# Side-chain replacements in a nanobody against a Secretin/TonB domain protein

The target is a Secretin/TonB short N-terminal domain-containing protein from Pseudoalteromonas sp. BSi20652, possibly a single domain of it: MYFFIGVSCLTTLPIAAKNINTFIYIPAGSLSDSLREVANAYAVSFSSNPSLINDKTTSILVGDHTLAQALDFLLRGSELTYEIQDNGFVIFQKK

The starting binder is a nanobody (VHH) of 113 residues: QVQLQESGGGLVQAGGSLRLSCAASGNISDVKTIGWYRQAPGKEREFVAAIAVSGRARYADSVKGRFTISRDNAKNTVYLQMNSLKPEDTAVYYCASTSRDYWGQGTQVTVSS

Folding the sequences together gives this model.
Amino acid sequence: MYFFIGVSCLTTLPIAAKNINTFIYIPAGSLSDSLREVANAYAVSFSSNPSLINDKTTSILVGDHTLAQALDFLLRGSELTYEIQDNGFVIFQKK
Amino acid sequence: QVQLQESGGGLVQAGGSLRLSCAASGNISDVKTIGWYRQAPGKEREFVAAIAVSGRARYADSVKGRFTISRDNAKNTVYLQMNSLKPEDTAVYYCASTSRDYWGQGTQVTVSS
């Protein structure tokens, strides 16, 4: 028989990964590959129009980042931005 | 603003060792991960090693097992211990913040054969 203290402990565990600093290491390369590796590192999915991210490259991403910080870095200097959702993120063009 | 200053470079024979230091000053709350990069003549700047505030570290494959990065958070200083140096390690070594908005001026490392 299980006692749940507040039950909320069990319901909050799967979501915390996107808000935690994760020490990530993603080599320089294509933006699409780097975004996929970011999604994998934070255990989330992402969506984008492929035409927005194809043929773009990124520099190496290394160090402690939250998901938002990693995306800020990868999209720096591009015309792209993101929106973080419960189980992932969406890439779209800046207004 | 953050300022980074490298020291410890020099001339050393192959098989030898050097220890580089990167001292950070200014608004250091903006600096979490510090990394080392190097640029050999005629080549692009390449990643060498990086260390998080937690002490977790990553290395380029070419230096694993020979270089060790460490940090002293009380002194805001990151160290690169370079052992078993090879002529191909000859380069200007730079330290940089995670965002690479802040770079040191570089320190020359020359490894003679």
């Amino acid at each position: 028989m299980y006692f749940f203290i507040g039950v909320s402990c069990l319901t909050t565990l799967p979501i915390a990964a996107k808000n935690i600093n994760t020490f990530i290491y993603i080599p320089a390369g294509s933006l699409s590959d780097s975004l996929r590796e970011v999604a994998n590192a934070y255990a989330v999915s992402f969506s984008s129009n492929p035409s927005l991210i194809n043929d773009k490259t990124t520099s190496i991403l290394v160090g402690d980042h939250t998901l938002a910080q990693a995306l800020d870095f990868l999209l720096r200097g591009s015309e792209l931005t993101y929106e973080i959702q419960d189980n992932g993120f969406v890439i779209f063009q800046k207004k | 603003q953050v300022q980074l200053q490298e020291s410890g470079g020099g001339l050393v024979q192959a098989g030898g060792s050097l220890r580089l230091s990167c001292a950070a000053s200014g608004n250091i709350s903006d600096v979490k991960t510090i990394g080392w990069y190097r640029q050999a003549p005629g080549k692009e700047r390449e990643f060498v090693a990086a260390i998080a505030v937690s002490g977790r570290a990553r290395y380029a494959d070419s230096v694993k097992g020979r270089f060790t990065i460490s940090r002293d958070n009380a002194k805001n200083t990151v160290y690169l211990q370079m052992n078993s140096l090879k002529p191909e390690d000859t380069a200007v070594y730079y330290c940089a913040s995670t965002s690479r908005d802040y770079w040191g001026q570089g320190t020359q490392v020359t490894v003679s054969s």

The modeled site consists mostly of target loop residues (Asn21, Phe23, Tyr25, Ser59, Ile60, Val62, Gly63, Asp64 and Arg76), with helical Gln69 and Phe73. Numbering is sequential along each chain and follows no antibody scheme. All structures and effects on binding are computed estimates, untested by experiment. Each candidate is compared with the parent sequence, the best design up to that point.

## The binder's CDR2 and CDR3 loops

Consider glycine in place of Arg58, in CDR2, with leucine in place of Thr98, in CDR3. The pair is predicted to hurt binding and is dropped. Neither this candidate nor the starting nanobody docks reliably, so contacts cannot explain the difference.

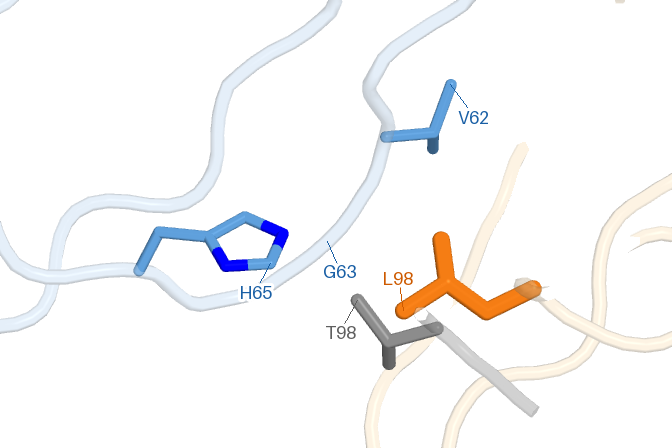
Leucine in place of Thr98, with the old side chain gray, the new one orange, and target Val62, Gly63 and His65 blue. Dashes in these pictures mark polar contacts in a single prediction; some don't hold up in repeat predictions, and the text doesn't count them.

Carrying threonine in place of Val53 and histidine in place of Tyr59, both in CDR2, the modeled complex appears more stable, and this candidate becomes the parent sequence. The nanobody now adopts a defined position, yet neither new residue holds a consistent contact with the target. The benefit may be indirect, perhaps through loop shape, and cannot be assigned to either replacement.

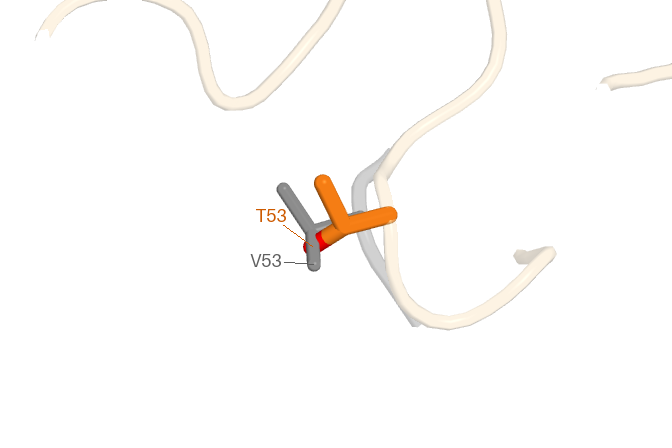
Threonine in place of Val53, with no target residue near enough to draw.

The expected effect on affinity of isoleucine in place of Thr98 and tyrosine in place of Arg100 is detrimental, and the parent sequence stands. Binder Arg100 hydrogen-bonds to target Ser59 and the Ile60 backbone and lies against target Ile60 and Phe73; tyrosine keeps none of this. Binder position 98 shifts from target His65 to Val62. Losing the arginine's contacts is a plausible cause, though the replacements are not separated.

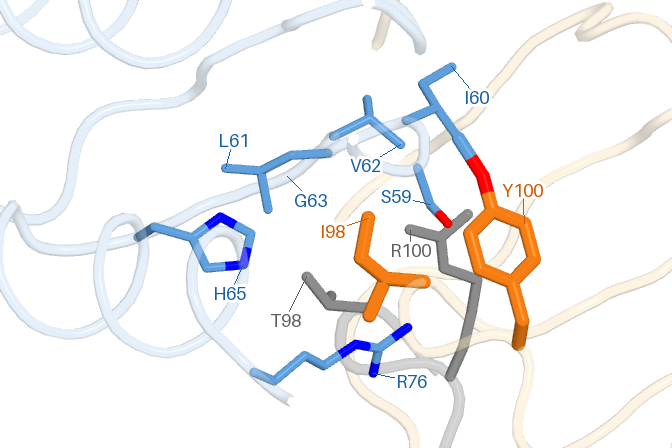
Isoleucine in place of Thr98 and tyrosine in place of Arg100, near target Ser59, Ile60, Val62 and His65.

## CDR1 and its neighbors around target Asp64

The main point about histidine in place of Thr33 with isoleucine in place of Arg100 is that the pair greatly weakens the predicted interaction. It is rejected. In the parent sequence, Thr33 of CDR1 rests on target Gly63 and hydrogen-bonds to the Asp64 backbone. The candidate has no dependable binding mode, perhaps because a ring crowds that close approach while isoleucine cannot supply the arginine's hydrogen bonds.

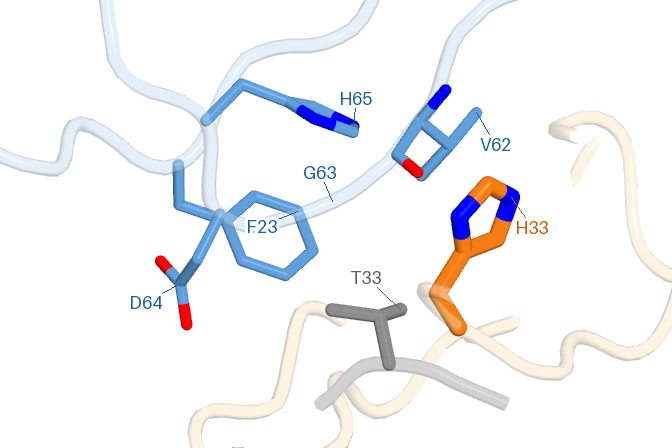
Histidine in place of Thr33, near target Val62, Gly63 and Asp64.

Consider next methionine in place of Thr33 and lysine in place of Ser99. They are predicted to hurt binding severely and are not kept. The nanobody can no longer be placed with confidence. Binder Ser99 bonds to target Arg76 through its backbone, which lysine could also do, but lysine brings a like charge near that arginine. Methionine, meanwhile, is longer than threonine and lacks its hydroxyl.

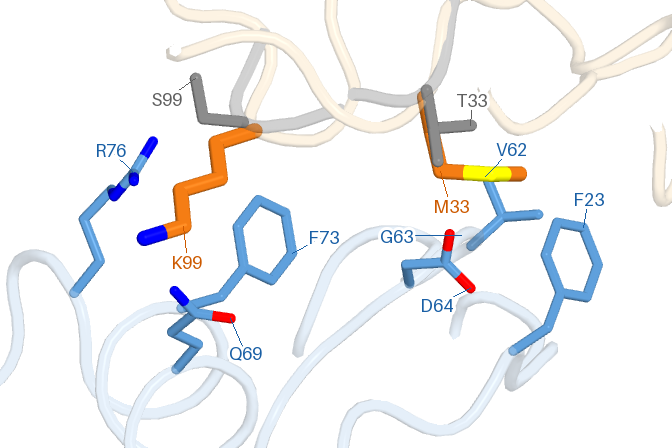
Methionine in place of Thr33 and lysine in place of Ser99, overlaid on the parent's pose near target Gly63, Asp64 and Arg76.

With arginine in place of Lys32, in CDR1, the computed complex appears more stable, and the replacement is carried forward. Lysine only grazes target Asn21, whereas arginine lies against target Asp64. Its broad, positive guanidinium group probably suits the acidic neighbor, although no salt bridge is seen. The gain comes despite binder Thr98 losing its packing against target His65.

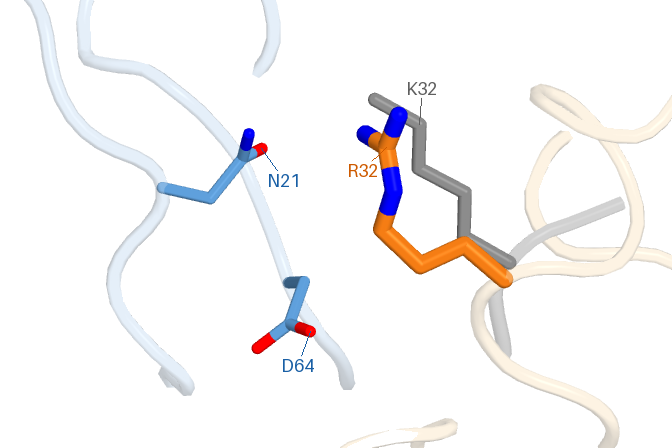
Arginine in place of Lys32, with target Asn21 and Asp64.

For proline in place of Ala52 and glutamine in place of Arg56, the expected effect on affinity is strongly detrimental, and neither is retained. Both original CDR2 residues rest on target Phe23, and the candidate finds no reliable orientation. Proline may distort the loop, while glutamine removes a positive charge near target Asp64.

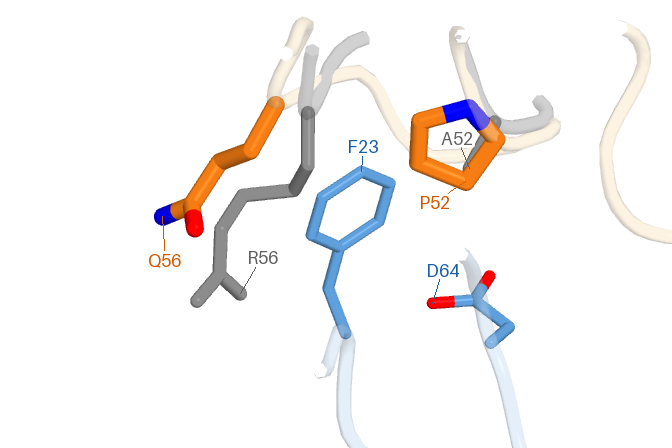
Proline in place of Ala52 and glutamine in place of Arg56, overlaid on the parent's pose with target Phe23 and Asp64.

The finding for asparagine in place of Arg32 with isoleucine in place of Arg58 is a much weaker predicted interaction, so both arginines stay. Asparagine still meets target Asp64 but offers no complementary charge. Binder Arg58 spans target Phe23 and Tyr25, whereas the shorter, branched isoleucine reaches only Tyr25. Either loss could matter, and renewed contact between binder Thr98 and target His65 does not compensate.

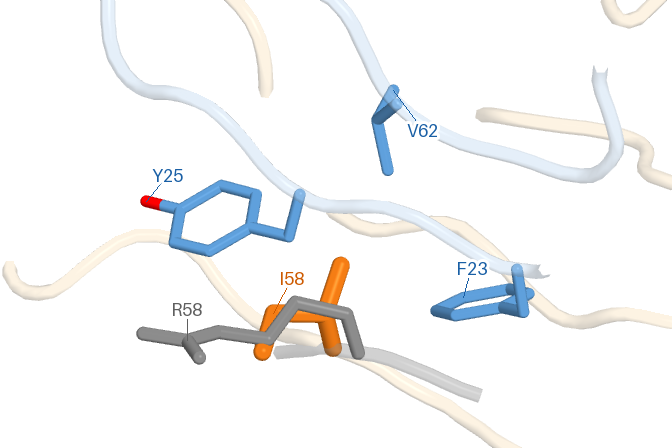
Isoleucine in place of Arg58, with target Phe23, Tyr25 and Val62.

Now take leucine in place of Arg32 alone. It is predicted to hurt binding and is discarded. Leucine merely brushes target Asn21 and Asp64, although binder Thr98 again gains contact with target His65. This isolated change supports the inference that the polar patch suits arginine better than a hydrophobic side chain.

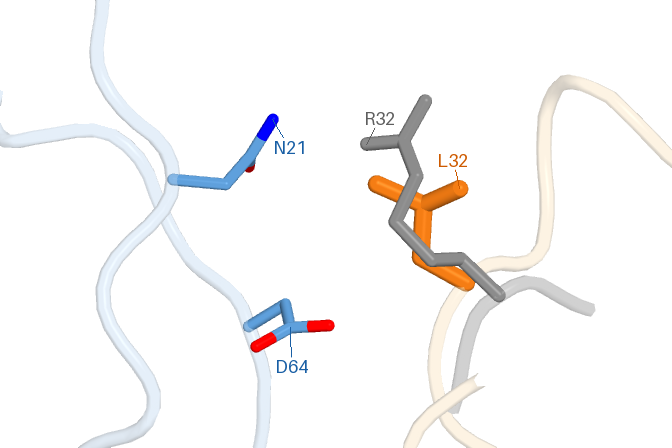
Leucine in place of Arg32, with target Asn21 and Asp64.

Carrying leucine in place of Thr33 and isoleucine in place of Ala57, the modeled complex appears far less stable, and the parent sequence is unchanged. No convincing docking remains. Binder Ala57 only skims target Phe23, while Thr33 fits closely against target Gly63 and Asp64. Every larger residue tried at position 33 accompanies a loss of docking, which suggests limited room, though each comes with a second replacement.

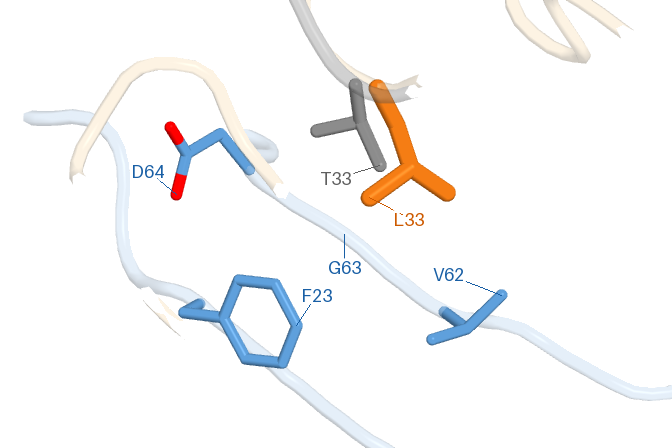
Leucine in place of Thr33, overlaid on the parent's pose near target Val62, Gly63 and Asp64.

## The aromatic patch at target Phe23 and Tyr25, and the CDR3 edge

The predicted effect on affinity of tyrosine in place of Ser54 and aspartate in place of Arg58 is strongly detrimental. The candidate lacks a settled binding mode and is set aside. Aspartate is probably too short and polar to cover target Phe23 and Tyr25 as arginine does, and tyrosine adds considerable bulk where serine lightly meets target Asp64.

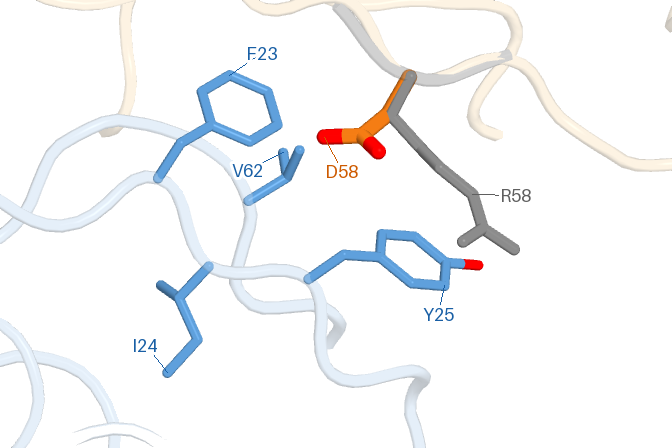
Aspartate in place of Arg58, overlaid on the parent's pose near target Phe23, Tyr25 and Val62.

The point to note about glycine in place of Ala57 is that it leaves the predicted interaction about the same, so alanine stays. Both residues make only glancing contact with target Phe23, suggesting that the methyl group contributes little.

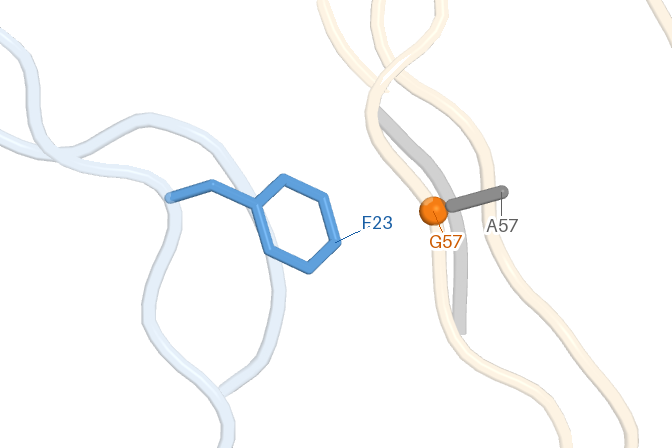
Glycine in place of Ala57, with target Phe23.

Consider lysine in place of Arg58 together with glutamine in place of Arg100. The pair is predicted to help binding, and both enter the parent sequence. Lysine still spans target Phe23 and Tyr25. Glutamine keeps the hydrogen bond to the target Ile60 backbone but gives up packing against Ile60 and Phe73.

Elsewhere, binder Ser54 gains a hydrogen bond to target Asp64, and binder Thr33 trades its bond to the Asp64 backbone for contact with target Val62, which binder Phe47 releases. The benefit may reflect this wider reseating, and neither replacement can be credited alone.

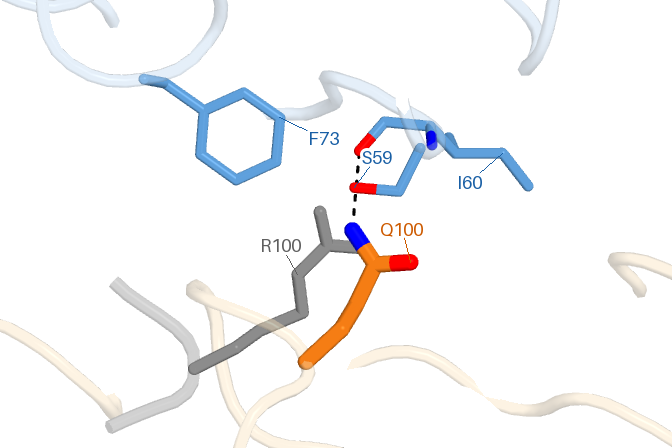
Glutamine in place of Arg100, with target Ser59, Ile60 and Phe73.

With glycine in place of Ala52 and aspartate in place of Thr98, the computed complex appears less stable, and the candidate is dropped. Without its methyl group, binder position 52 only skims target Phe23 and Asp64. Position 98 exchanges a faint contact with target Phe73 for faint ones with Asp64 and His65, possibly bringing like charges together. Binder Ser54 also loses its bond to target Asp64, and contacts regained by binder Arg32, Thr33 and Phe47 do not offset the losses.

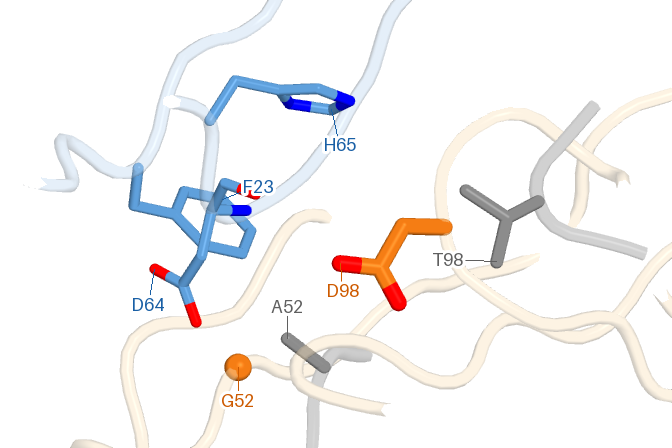
Glycine in place of Ala52 and aspartate in place of Thr98, with target Phe23, Asp64 and His65.

For threonine in place of Ala57 and valine in place of Lys58, the expected effect on affinity is strongly detrimental, and neither is adopted. Local contacts explain little, since threonine still grazes target Phe23 and valine still meets Phe23 and Tyr25. The interface does shift: binder Thr33 and Ala50 leave target Val62 as binder Phe47 returns to it, and the hydrogen bond from binder Ser54 disappears.

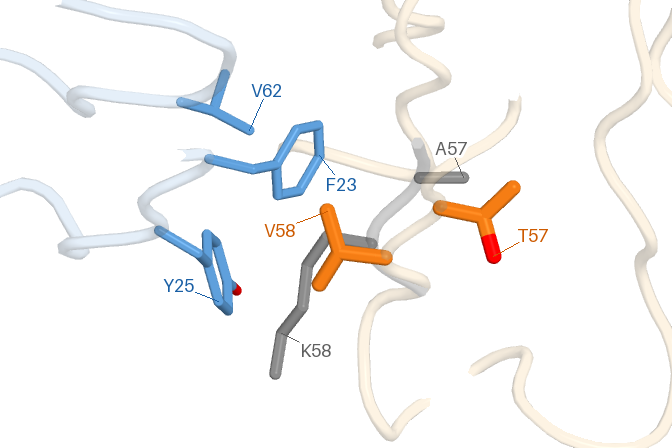
Valine in place of Lys58 and threonine in place of Ala57, with target Phe23, Tyr25 and Val62.

The result for valine in place of Lys58 with aspartate in place of Thr98 is a greatly weakened predicted interaction, and the parent sequence stands. Valine retains both aromatic contacts, while aspartate brushes target Val62, Asp64 and His65. Binder Arg32 and Thr33 gain hydrogen bonds, but Ser54 loses its own, and Thr33 and Ala50 again leave target Val62. The pattern shared by the valine candidates suggests that a short, branched residue at position 58 seats CDR2 poorly.

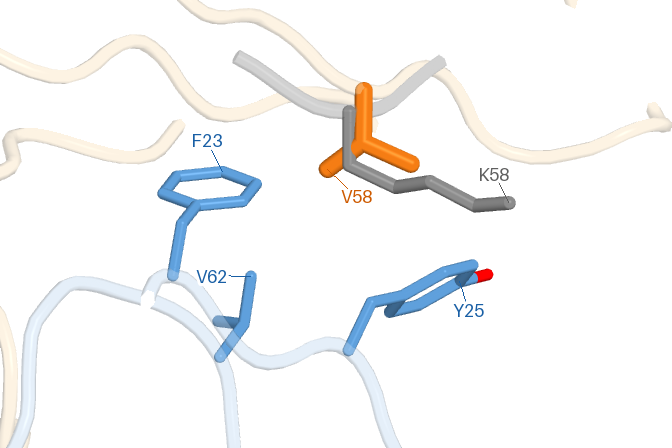
Valine in place of Lys58, with target Phe23, Tyr25 and Val62.

## The charged contacts at target Asp64 and Arg76

Take aspartate in place of Ser54 and glutamate in place of Arg56. They are predicted to hurt binding severely and are rejected. In the parent sequence, Ser54 hydrogen-bonds to target Asp64, while Arg56 forms a salt bridge with it, bonds to the target Asn21 backbone and lies on target Phe23. The candidate cannot be docked reliably, plausibly because Asp64 repels the new carboxylates.

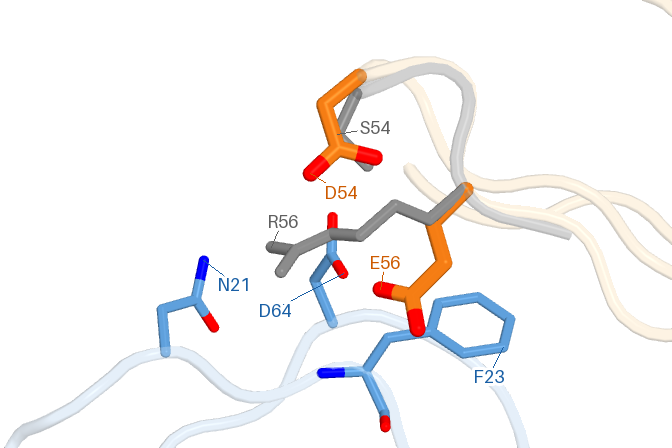
Glutamate in place of Arg56 and aspartate in place of Ser54, overlaid on the parent's pose with target Asn21, Phe23 and Asp64.

Carrying lysine in place of Arg56 and glycine in place of Thr98, the modeled complex appears about as stable as that of the parent sequence, which is retained. Lysine stays on target Phe23 but loses the salt bridge and the Asn21 bond, and glycine lightly meets target Leu61, Val62 and His65. Binder Ser54 loses its bond too, but new contacts from binder Arg32, Thr33 and Phe47 may compensate. The salt bridge thus seems dispensable here, where the positive charge remains.

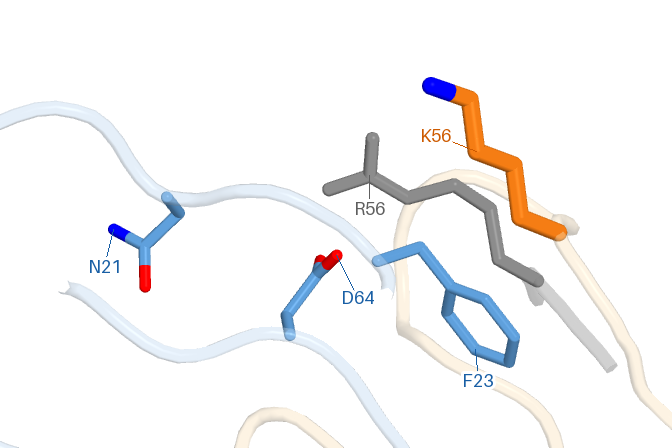
Lysine in place of Arg56, with target Asn21, Phe23 and Asp64.

The expected effect on affinity of glycine in place of Lys58 and tyrosine in place of Asp101 is strongly detrimental. The candidate has no well-defined placement and is not kept. Glycine leaves no side chain to cover target Phe23 and Tyr25, and tyrosine cannot reproduce the salt bridge from binder Asp101 to target Arg76. Either loss could account for the result.

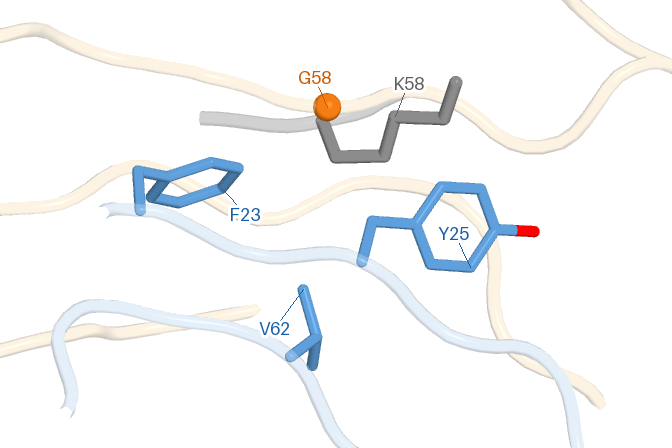
Glycine in place of Lys58, with target Phe23, Tyr25 and Val62.

## The whole interface

The best design carries arginine in place of Lys32, threonine in place of Val53, lysine in place of Arg58, histidine in place of Tyr59 and glutamine in place of Arg100. It is predicted to bind far better than the starting nanobody, with moderate confidence in the modeled interface.

Its sequence is: QVQLQESGGGLVQAGGSLRLSCAASGNISDVRTIGWYRQAPGKEREFVAAIATSGRAKHADSVKGRFTISRDNAKNTVYLQMNSLKPEDTAVYYCASTSQDYWGQGTQVTVSS

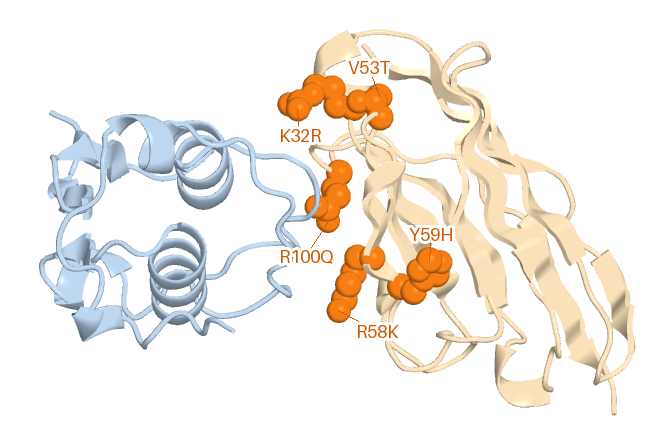
The final complex, with the target pale blue, the binder pale orange, and side chains that differ from the start as orange spheres.

The predictions favor a binder that covers target Phe23 and Tyr25 and complements the charges of target Asp64 and Arg76, although most preferences are inferred from paired replacements. CDR2 carries much of the interface, with long, positive side chains at positions 56 and 58, alanine at 52 against target Phe23, and a small hydrogen-bonding residue at 54. Binder Ala50 adds hydrophobic contact with target Val62, as framework Phe47 does with target Tyr25 and Ile60.

In CDR1, the models favor compact threonine at 33 and arginine at 32, although that arginine is not a steady contact in the final complex. In CDR3, they favor a side chain at 100 that can hydrogen-bond to the target Ile60 backbone, with binder Asp101 and the Ser99 backbone engaging target Arg76.

The predictions argue against bulk at binder position 33, acidic residues near target Asp64, short or beta-branched residues at 58, proline or glycine at 52, and hydrophobic or aromatic replacements at 32, 100 and 101.